The target was a Dabb family protein from Actinomycetaceae, possibly a single domain of it.

Target sequence: MLRHVVMWKISADKLGSNAVREDVAERLSAELRALVGVVPGIIDLQAGPNCMNDEENWDFGLVVDFEDEEALRNYAVHPAHLEVVKQIRAVVSARVAVDFKF

Starting nanobody, numbered sequentially along the chain: QVQLQESGGGLVQAGGSLRLSCAKSGRGFTVLTMGWFRQAPGKEREFVAAIGRARGRTNYADSVKGRFTILRDKGMNTAYLQMNSLEPEDTAVYYCAAYMYDDDAKPFELFWGQGTQVTVSS

The two are predicted to dock like this:
Amino acid sequence: MLRHVVMWKISADKLGSNAVREDVAERLSAELRALVGVVPGIIDLQAGPNCMNDEENWDFGLVVDFEDEEALRNYAVHPAHLEVVKQIRAVVSARVAVDFKF
Amino acid sequence: QVQLQESGGGLVQAGGSLRLSCAKSGRGFTVLTMGWFRQAPGKEREFVAAIGRARGRTNYADSVKGRFTILRDKGMNTAYLQMNSLEPEDTAVYYCAAYMYDDDAKPFELFWGQGTQVTVSS
């Protein structure tokens, strides 16, 4: 089994940035969750915005499980996933990730 | 086409109140954060207030805290700015703004209203 973990920071933006960051995080998390049943090979997917008041916390995150590395690669290039990545890249300032077997 | 329509501006005496409203019209976009900015003559446009969709988080400029309240209707397409204890320094053109998401093309986009004049007389 392979676990893909990602976290993002949303760029500071207009309209009192905290409200915008929360709304963008929620919308992008929903788009990630919608990949279930569209992209083959997803065993489990959890995505959501930060919900705790800690200034060091990032804005939203993703945990996805796959059978193996080939499934992750197929997910990475899937058209539905690429569309979500395009939207994420337009509004984030940072991304960290780790992939580990279990 | 998506538009933001402001209303409720006008002339009011110092200490008085006004309520501004801003409504989104048109199809195809989901309204996320809504807010208000203002621009006084000879000054840059400044933030006044914003309200989120997901958690309803409100943010206010320090200059209006305790006097102004931003509210949002249940349908999420209309925001109000209740302005109490108005001062001459609140005189400005007030602009509605909304951060929106287009379900079909999926860009995040900031839309602006045309502005409504608020004049506070001494």

All structures and effects here were computed, with each outcome drawn from a comparison of predicted interfaces and none from measurement.

## Mutant 1: R53Y

As a result of R53Y, much predicted affinity was lost relative to the starting design. The binder's R53, in CDR2, had hydrogen-bonded through its backbone to target D23, and the mutant could not be placed with confidence. Tyrosine has the same backbone groups, so that contact alone did not explain the loss.

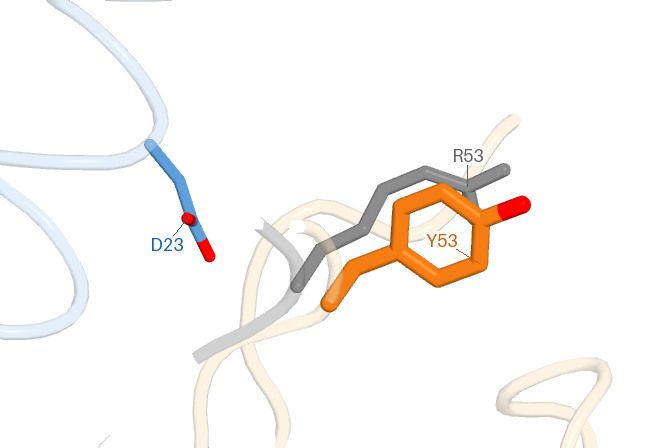
R53Y beside target D23, with the old side chain in gray, the new one in orange and target residues in blue. Each close-up shows one of several predicted models, with close polar atoms joined by dashes; a bond that most other predictions lack is treated as absent in the text.

## Mutant 2: T33F

Against the target, T33F made for a far worse predicted binder, with no reliable pose. T33 in CDR1 had nestled against target L15, A19 and V20 while hydrogen-bonding to D23 through both backbone and side chain. Phenylalanine lacks the hydroxyl and was probably too large for the space.

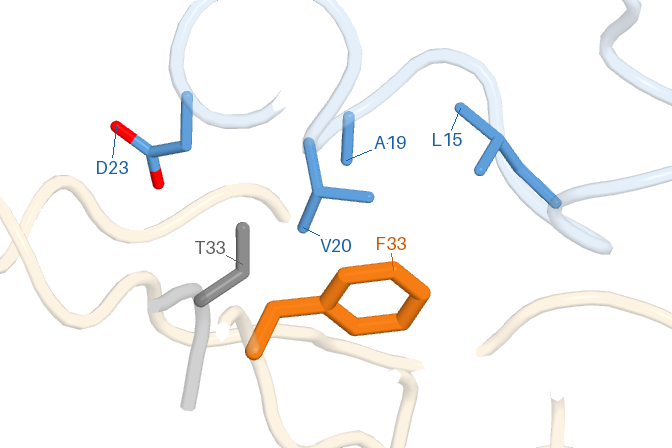
T33F with target L15, A19, V20 and D23.

## Mutant 3: T33V and Y101D

With T33V and Y101D in the binder, predicted binding went down sharply and the pose became uncertain. Valine kept threonine's shape but could not offer target D23 a hydroxyl. Y101 in CDR3 had lain against target R27 and E31 and hydrogen-bonded to E31, which an aspartate might repel. Either replacement could have caused the loss.

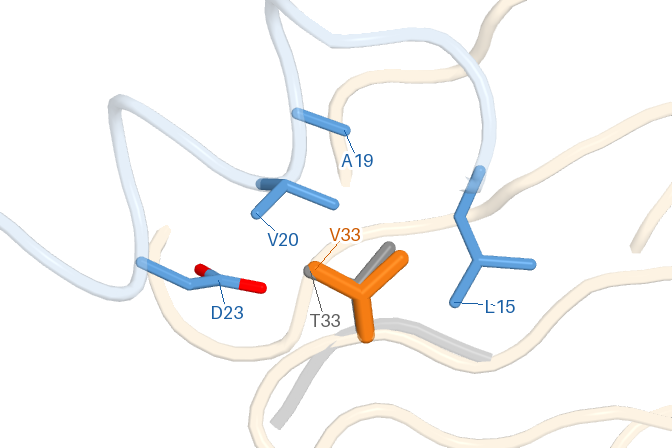
T33V laid onto the earlier pose, with target L15, A19, V20 and D23.

## Mutant 4: R53Y and Y99W

R53Y was made again, this time with Y99W. The predicted outcome was a steep decline, without a dependable pose. Y99 in CDR3 had rested on V20 and V24 of the target helix. Since R53Y had already been very damaging alone, this mutant said little about whether tryptophan could fit there.

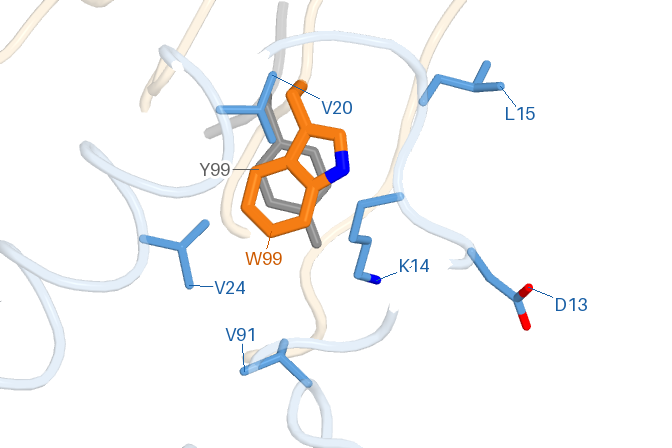
Y99W with target D13, K14, L15, V20, V24 and V91.

## Mutant 5: T33S

After T33S, the binder showed a loss in predicted affinity, though a milder one than with T33F. Serine kept the hydrogen bonds to target D23 and added one to the A19 backbone, while the binder's Y99 picked up contact with target K14. However, the packing against L15, A19 and V20 disappeared. This suggested that threonine's methyl group mattered alongside its hydroxyl.

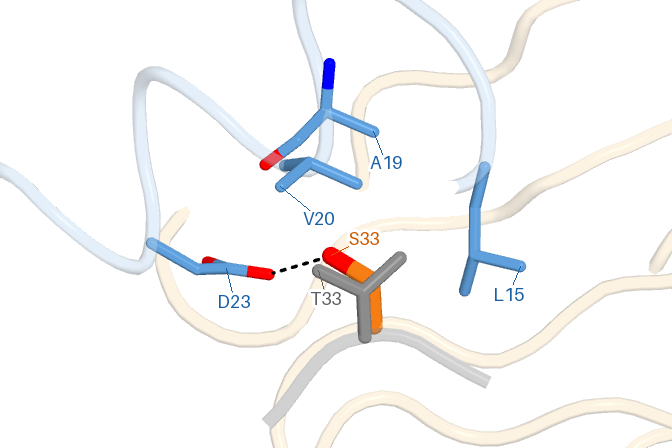
T33S with target L15, A19, V20 and D23.

## Mutant 6: Y99L and F108L

For the Y99L and F108L mutant, predicted binding deteriorated greatly. F108 in CDR3 had covered target V24, R27, L28 and V91, whereas leucine packed only on V24. L99 merely grazed target L15, V20 and V24, and the binder's A50 lost contact with L15. Leucine was hydrophobic but apparently lacked the reach of the rings, although the two effects could not be separated.

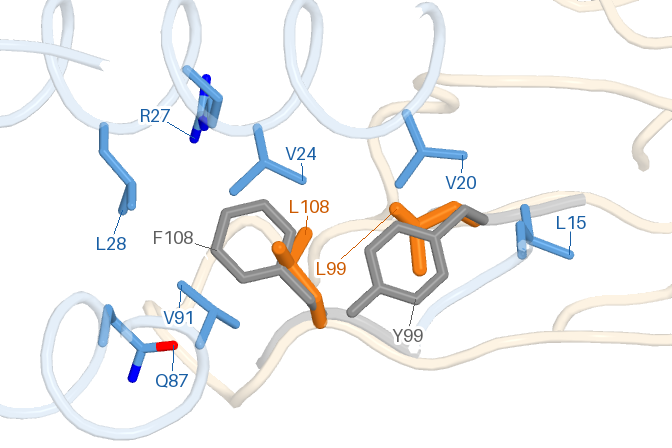
F108L and Y99L with target L15, V20, V24, R27, L28, Q87 and V91.

## Mutant 7: T33L and R55W

As a result of T33L and R55W, predicted affinity fell a long way, and no credible pose emerged. Leucine removed the hydroxyl that had bonded to target D23 and added bulk. Tryptophan replaced a flexible CDR2 arginine that had hydrogen-bonded to the backbone of target N50. The earlier mutants made T33L a suspect, but R55W may also have contributed.

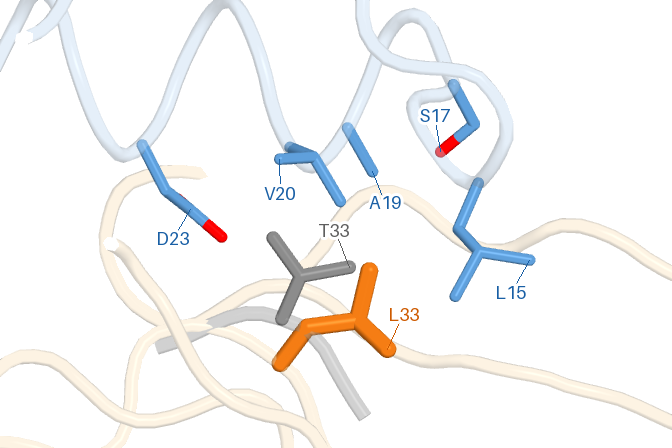
T33L with target L15, S17, A19, V20 and D23.

## Mutant 8: A54P

Against the target, A54P made for a much weaker predicted binder, whose placement was unresolved. A54 in CDR2 had touched target E26 and hydrogen-bonded to D23 through its backbone. Proline has no backbone NH to donate and restricts the shape of a loop, so it probably disrupted the way CDR2 met D23.

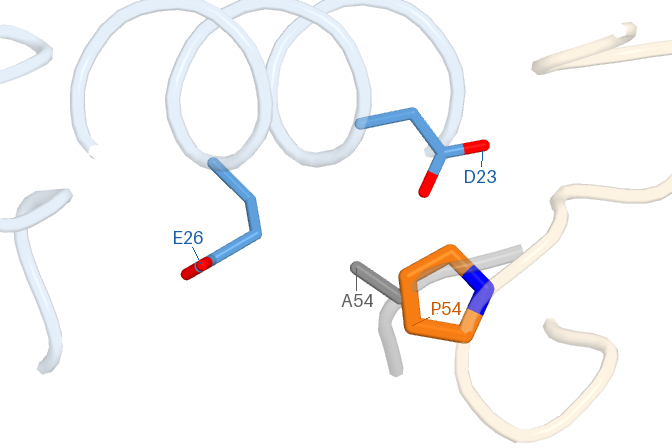
A54P with target D23 and E26.

## Mutant 9: T30I and R57T

When T30I and R57T were made, predicted binding went up. Position 30 in CDR1 only brushed target R27, before and after. In CDR2, R57 had packed on target N18 and E22 and formed a salt bridge with E22; threonine instead packed on A19 and hydrogen-bonded to E22.

Nearby, the binder's T33 gained a hydrogen bond to the target's V20 backbone, N59 bonded to target S17, and Y99 reached K14. Binder F47 and A50 lost contact with target G16 and L15, respectively. The shorter side chain at 57 may have allowed a closer fit, but neither replacement was tested alone. Both were carried forward, and this mutant became the running best.

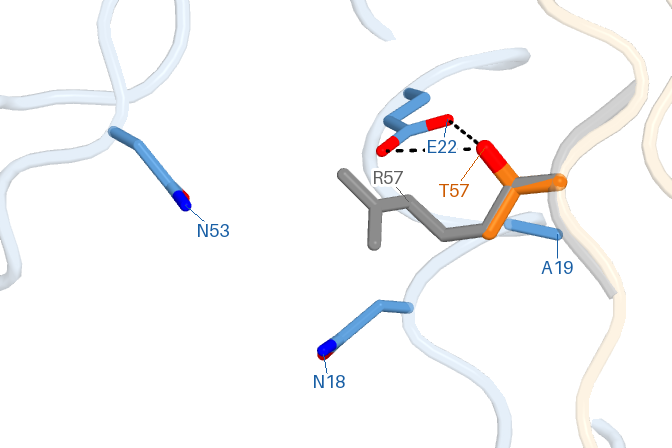
R57T with target N18, A19, E22 and N53.

## Mutant 10: R55T and D104H

R55T and D104H were introduced into the running best. The predicted result was a large decline. R55, which by then packed on target E22, gave way to a threonine that hydrogen-bonded to it. D104 in CDR3 had only skimmed target E83, and histidine found no lasting partner. Binder F47 regained target G16, but the hydrogen bonds from T33 to target V20 and from N59 to target S17 were lost. The cost could not be assigned to either replacement.

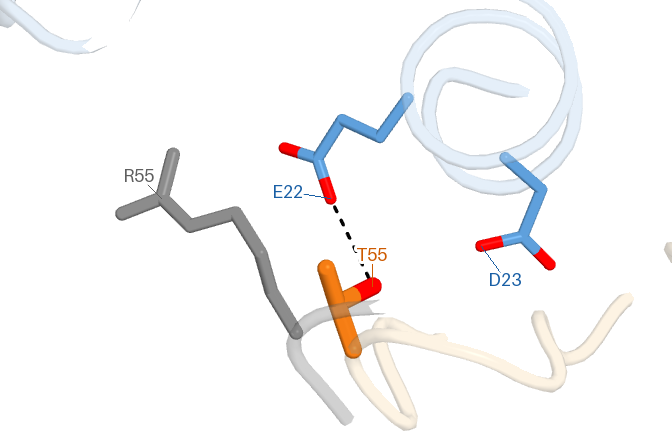
R55T with target E22 and D23.

## Mutant 11: L32I and G52Y

After L32I and G52Y, predicted affinity lay far below that of the running best, with no trustworthy pose. L32 in CDR1 had packed on target D23, while G52 in CDR2 sat just at the edge of contact with A19 and D23. A tyrosine in place of glycine could well have crowded the target helix, though a contribution from isoleucine's different branching was not excluded.

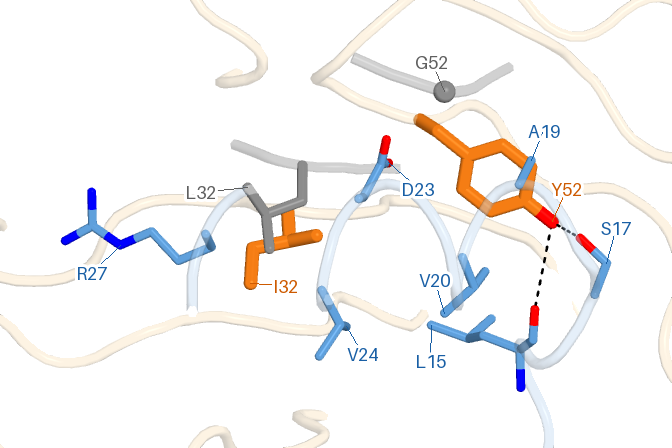
G52Y and L32I with target L15, S17, A19, V20, D23, V24 and R27.

## Mutant 12: Y99D

For the Y99D mutant, modelled binding worsened greatly. Tyrosine had packed on target K14, V20 and V24; aspartate instead formed a salt bridge with R27 in a shifted pose. The binder's framework residues F37 and F47 met target N18, and F47 also met S17, but T33 lost its packing on L15 and its bonds to the A19 and V20 backbone. The new charge pair apparently could not make up for the ring's nonpolar contact.

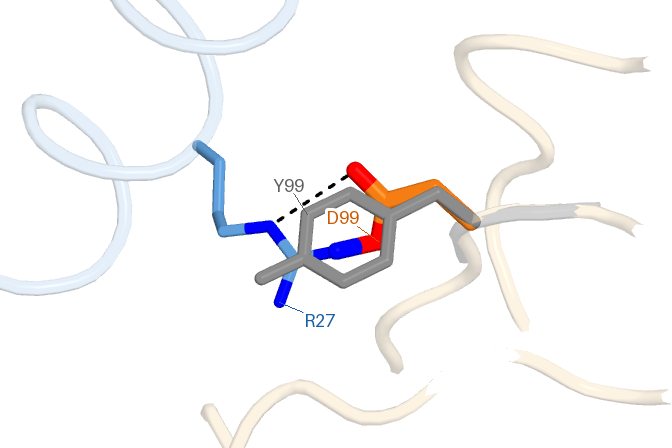
Y99D with target R27, the old binder laid onto the new pose.

## Mutant 13: F108S

As a result of F108S, a great deal of predicted affinity was lost. Serine hardly reached target R27 and left the rest of phenylalanine's patch, V24, L28 and V91, uncovered. Binder Y99 gained target L15 but lost V24, and the hydrogen bonds from Y101 to target E31 and from N59 to target S17 vanished. The ring seemed both to bury a nonpolar surface and to steady its neighbours.

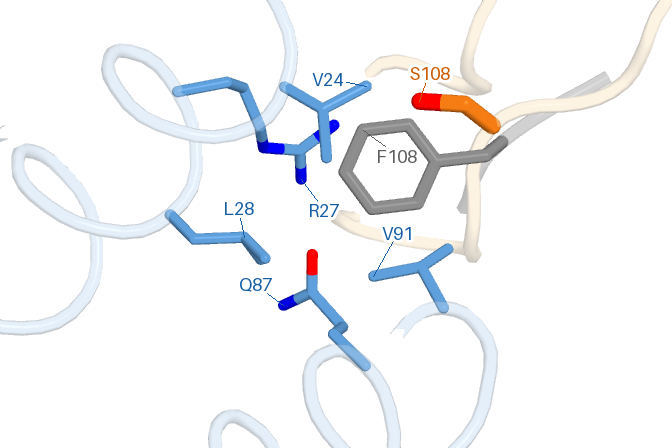
F108S with target V24, R27, L28, Q87 and V91.

## Mutant 14: Y99L and F108Y

Against the target, Y99L with F108Y made for a far poorer predicted binder. L99 again made only glancing contacts. Y108 retained target V24, R27 and V91 but not L28, perhaps because its hydroxyl suited that nonpolar spot poorly. Binder T33 lost its bonds to the target's A19 and V20 backbone, and N59 traded target S17 for the A19 backbone. With Y99L present, the effect of F108Y itself remained open.

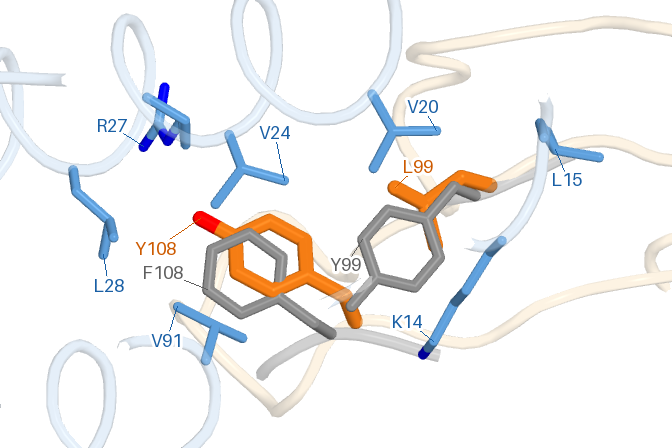
F108Y and Y99L with target K14, L15, V20, V24, R27, L28 and V91.

## Mutant 15: A97L and Y101H

Once A97L and Y101H were made, predicted binding dropped steeply and the complex could not be modelled with confidence. A97, at the base of CDR3, had lightly touched target L15, and there may have been no room for leucine. Y101 had packed on target R27, E31 and Q87 and hydrogen-bonded to E31 and Q87, a span the shorter histidine might not cover. Either could have been responsible.

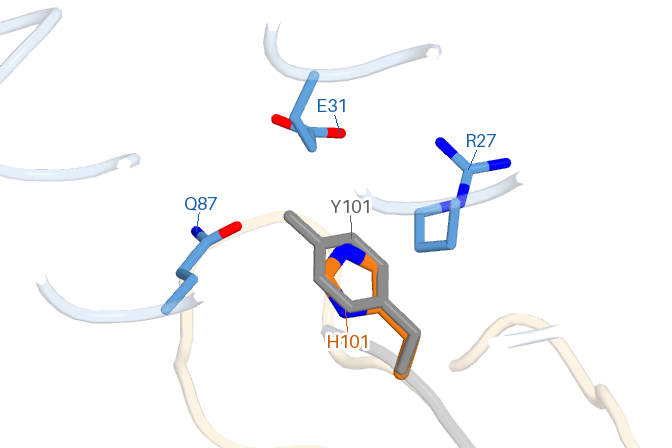
Y101H laid onto the earlier pose, with target R27, E31 and Q87.

## Mutant 16: Y99A and D103T

The binder received Y99A and D103T. The computed outcome was a severe decline. Alanine gave up the packing on target K14, V20 and V24 and scarcely reached L15. Position 103 in CDR3 stayed peripheral, near target E83 and Q87 and, as threonine, also E31. The missing ring was the likelier cause, though it was not isolated here.

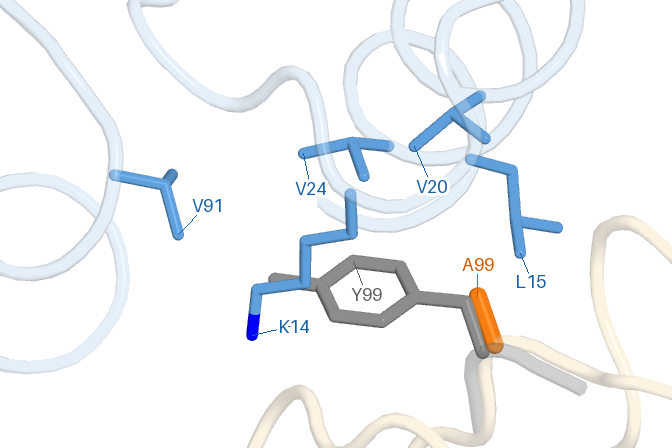
Y99A with target K14, L15, V20, V24 and V91.

## Mutant 17: Y99E

After Y99E, the binder showed a large loss in predicted affinity relative to the running best, and had no convincing pose. Glutamate is longer than aspartate and might have paired with target K14, but it also brought a charge to the nonpolar V20 and V24. Like Y99D, it suggested that this site needed the ring's packing more than an acid.

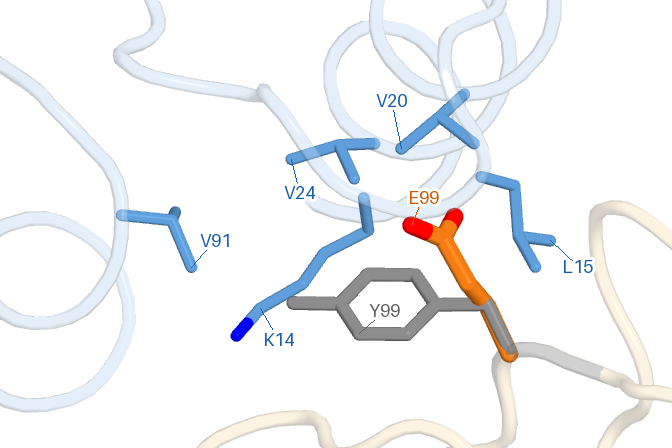
Y99E laid onto the earlier pose, with target K14, L15, V20, V24 and V91.

## Mutant 18: L110N

For the L110N mutant, predicted binding deteriorated, though less than for the replacements at position 99. L110 in CDR3 had packed on target L15, whereas asparagine only hovered near D13, K14 and L15. The bond from binder N59 to target S17 was also lost. A polar amide was probably a poor partner for the target's leucine.

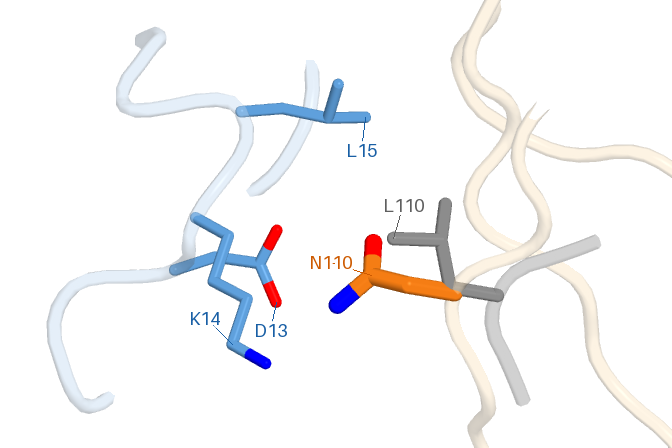
L110N with target D13, K14 and L15.

## Mutant 19: P107H

As a result of P107H, predicted affinity was gained over the running best. P107 in CDR3 had packed on target Q87, yet histidine made no persistent target contact. The neighbouring K106 gained a salt bridge with target E31 and packing on E83. Less favourably, binder D103 approached the like-charged E31, and T33 lost its bonds to the target's A19 and V20 backbone. Removing proline may have let CDR3 position K106 better, but the contacts explained the gain only in part. P107H was kept.

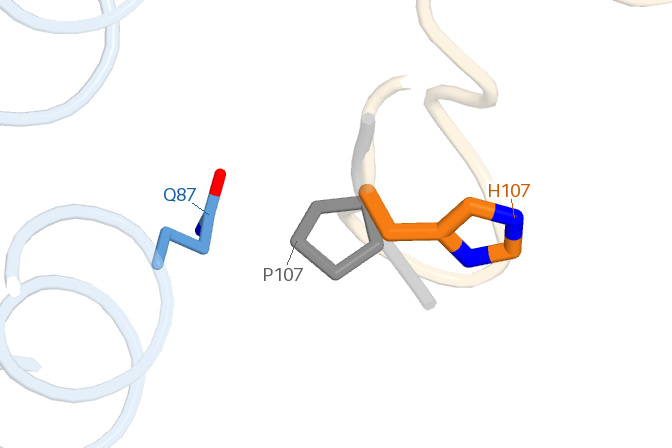
P107H with target Q87.

## What the predictions favored

The best design carried T30I, R57T and P107H. It had a confidently modelled interface and was predicted to bind far better than the starting nanobody.

Final sequence: QVQLQESGGGLVQAGGSLRLSCAKSGRGFIVLTMGWFRQAPGKEREFVAAIGRARGTTNYADSVKGRFTILRDKGMNTAYLQMNSLEPEDTAVYYCAAYMYDDDAKHFELFWGQGTQVTVSS

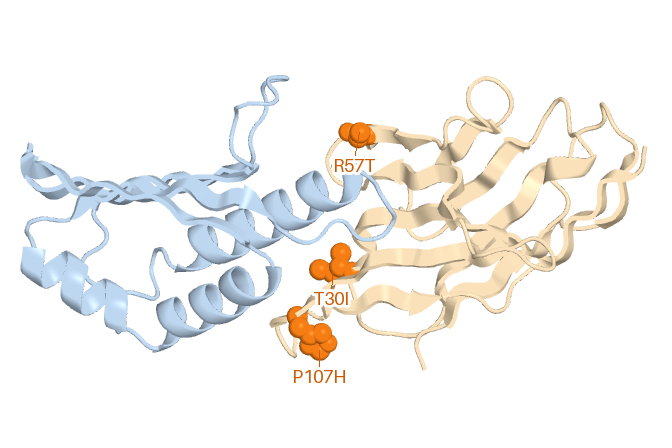
The whole final complex, with the target in pale blue, the binder in pale orange and side chains that differ from the start as orange spheres.

The predictions favored a binder that gripped target D23 with hydrogen bonds and covered the nonpolar surface beside it. Threonine at binder position 33 did both, being small and carrying a hydroxyl and a methyl. The backbone at 53 and 54 also engaged D23, and the models preferred arginine to tyrosine at 53 and alanine to proline at 54.

In CDR3, they favored Y99 over target K14, V20 and V24, and F108 over V24, R27, L28 and V91. Every mutant with a smaller or acidic residue at either position fared far worse. Target L15 was best served by nonpolar partners, with L110 joining the framework's F37 and F47. At the polar edges, the favored design had T57 on target E22, N59 along S17 to A19, Y101 on R27, E31 and Q87, and K106 paired with E31.

The results argued against bulk at binder position 33 and, less certainly because the replacements were paired, against bulk at 52 or 97 and against replacing R55 or Y101. A new salt bridge or hydrogen bond did not rescue mutants that gave up core packing. The predicted gains came from changes at the rim that left T33, Y99 and F108 in place.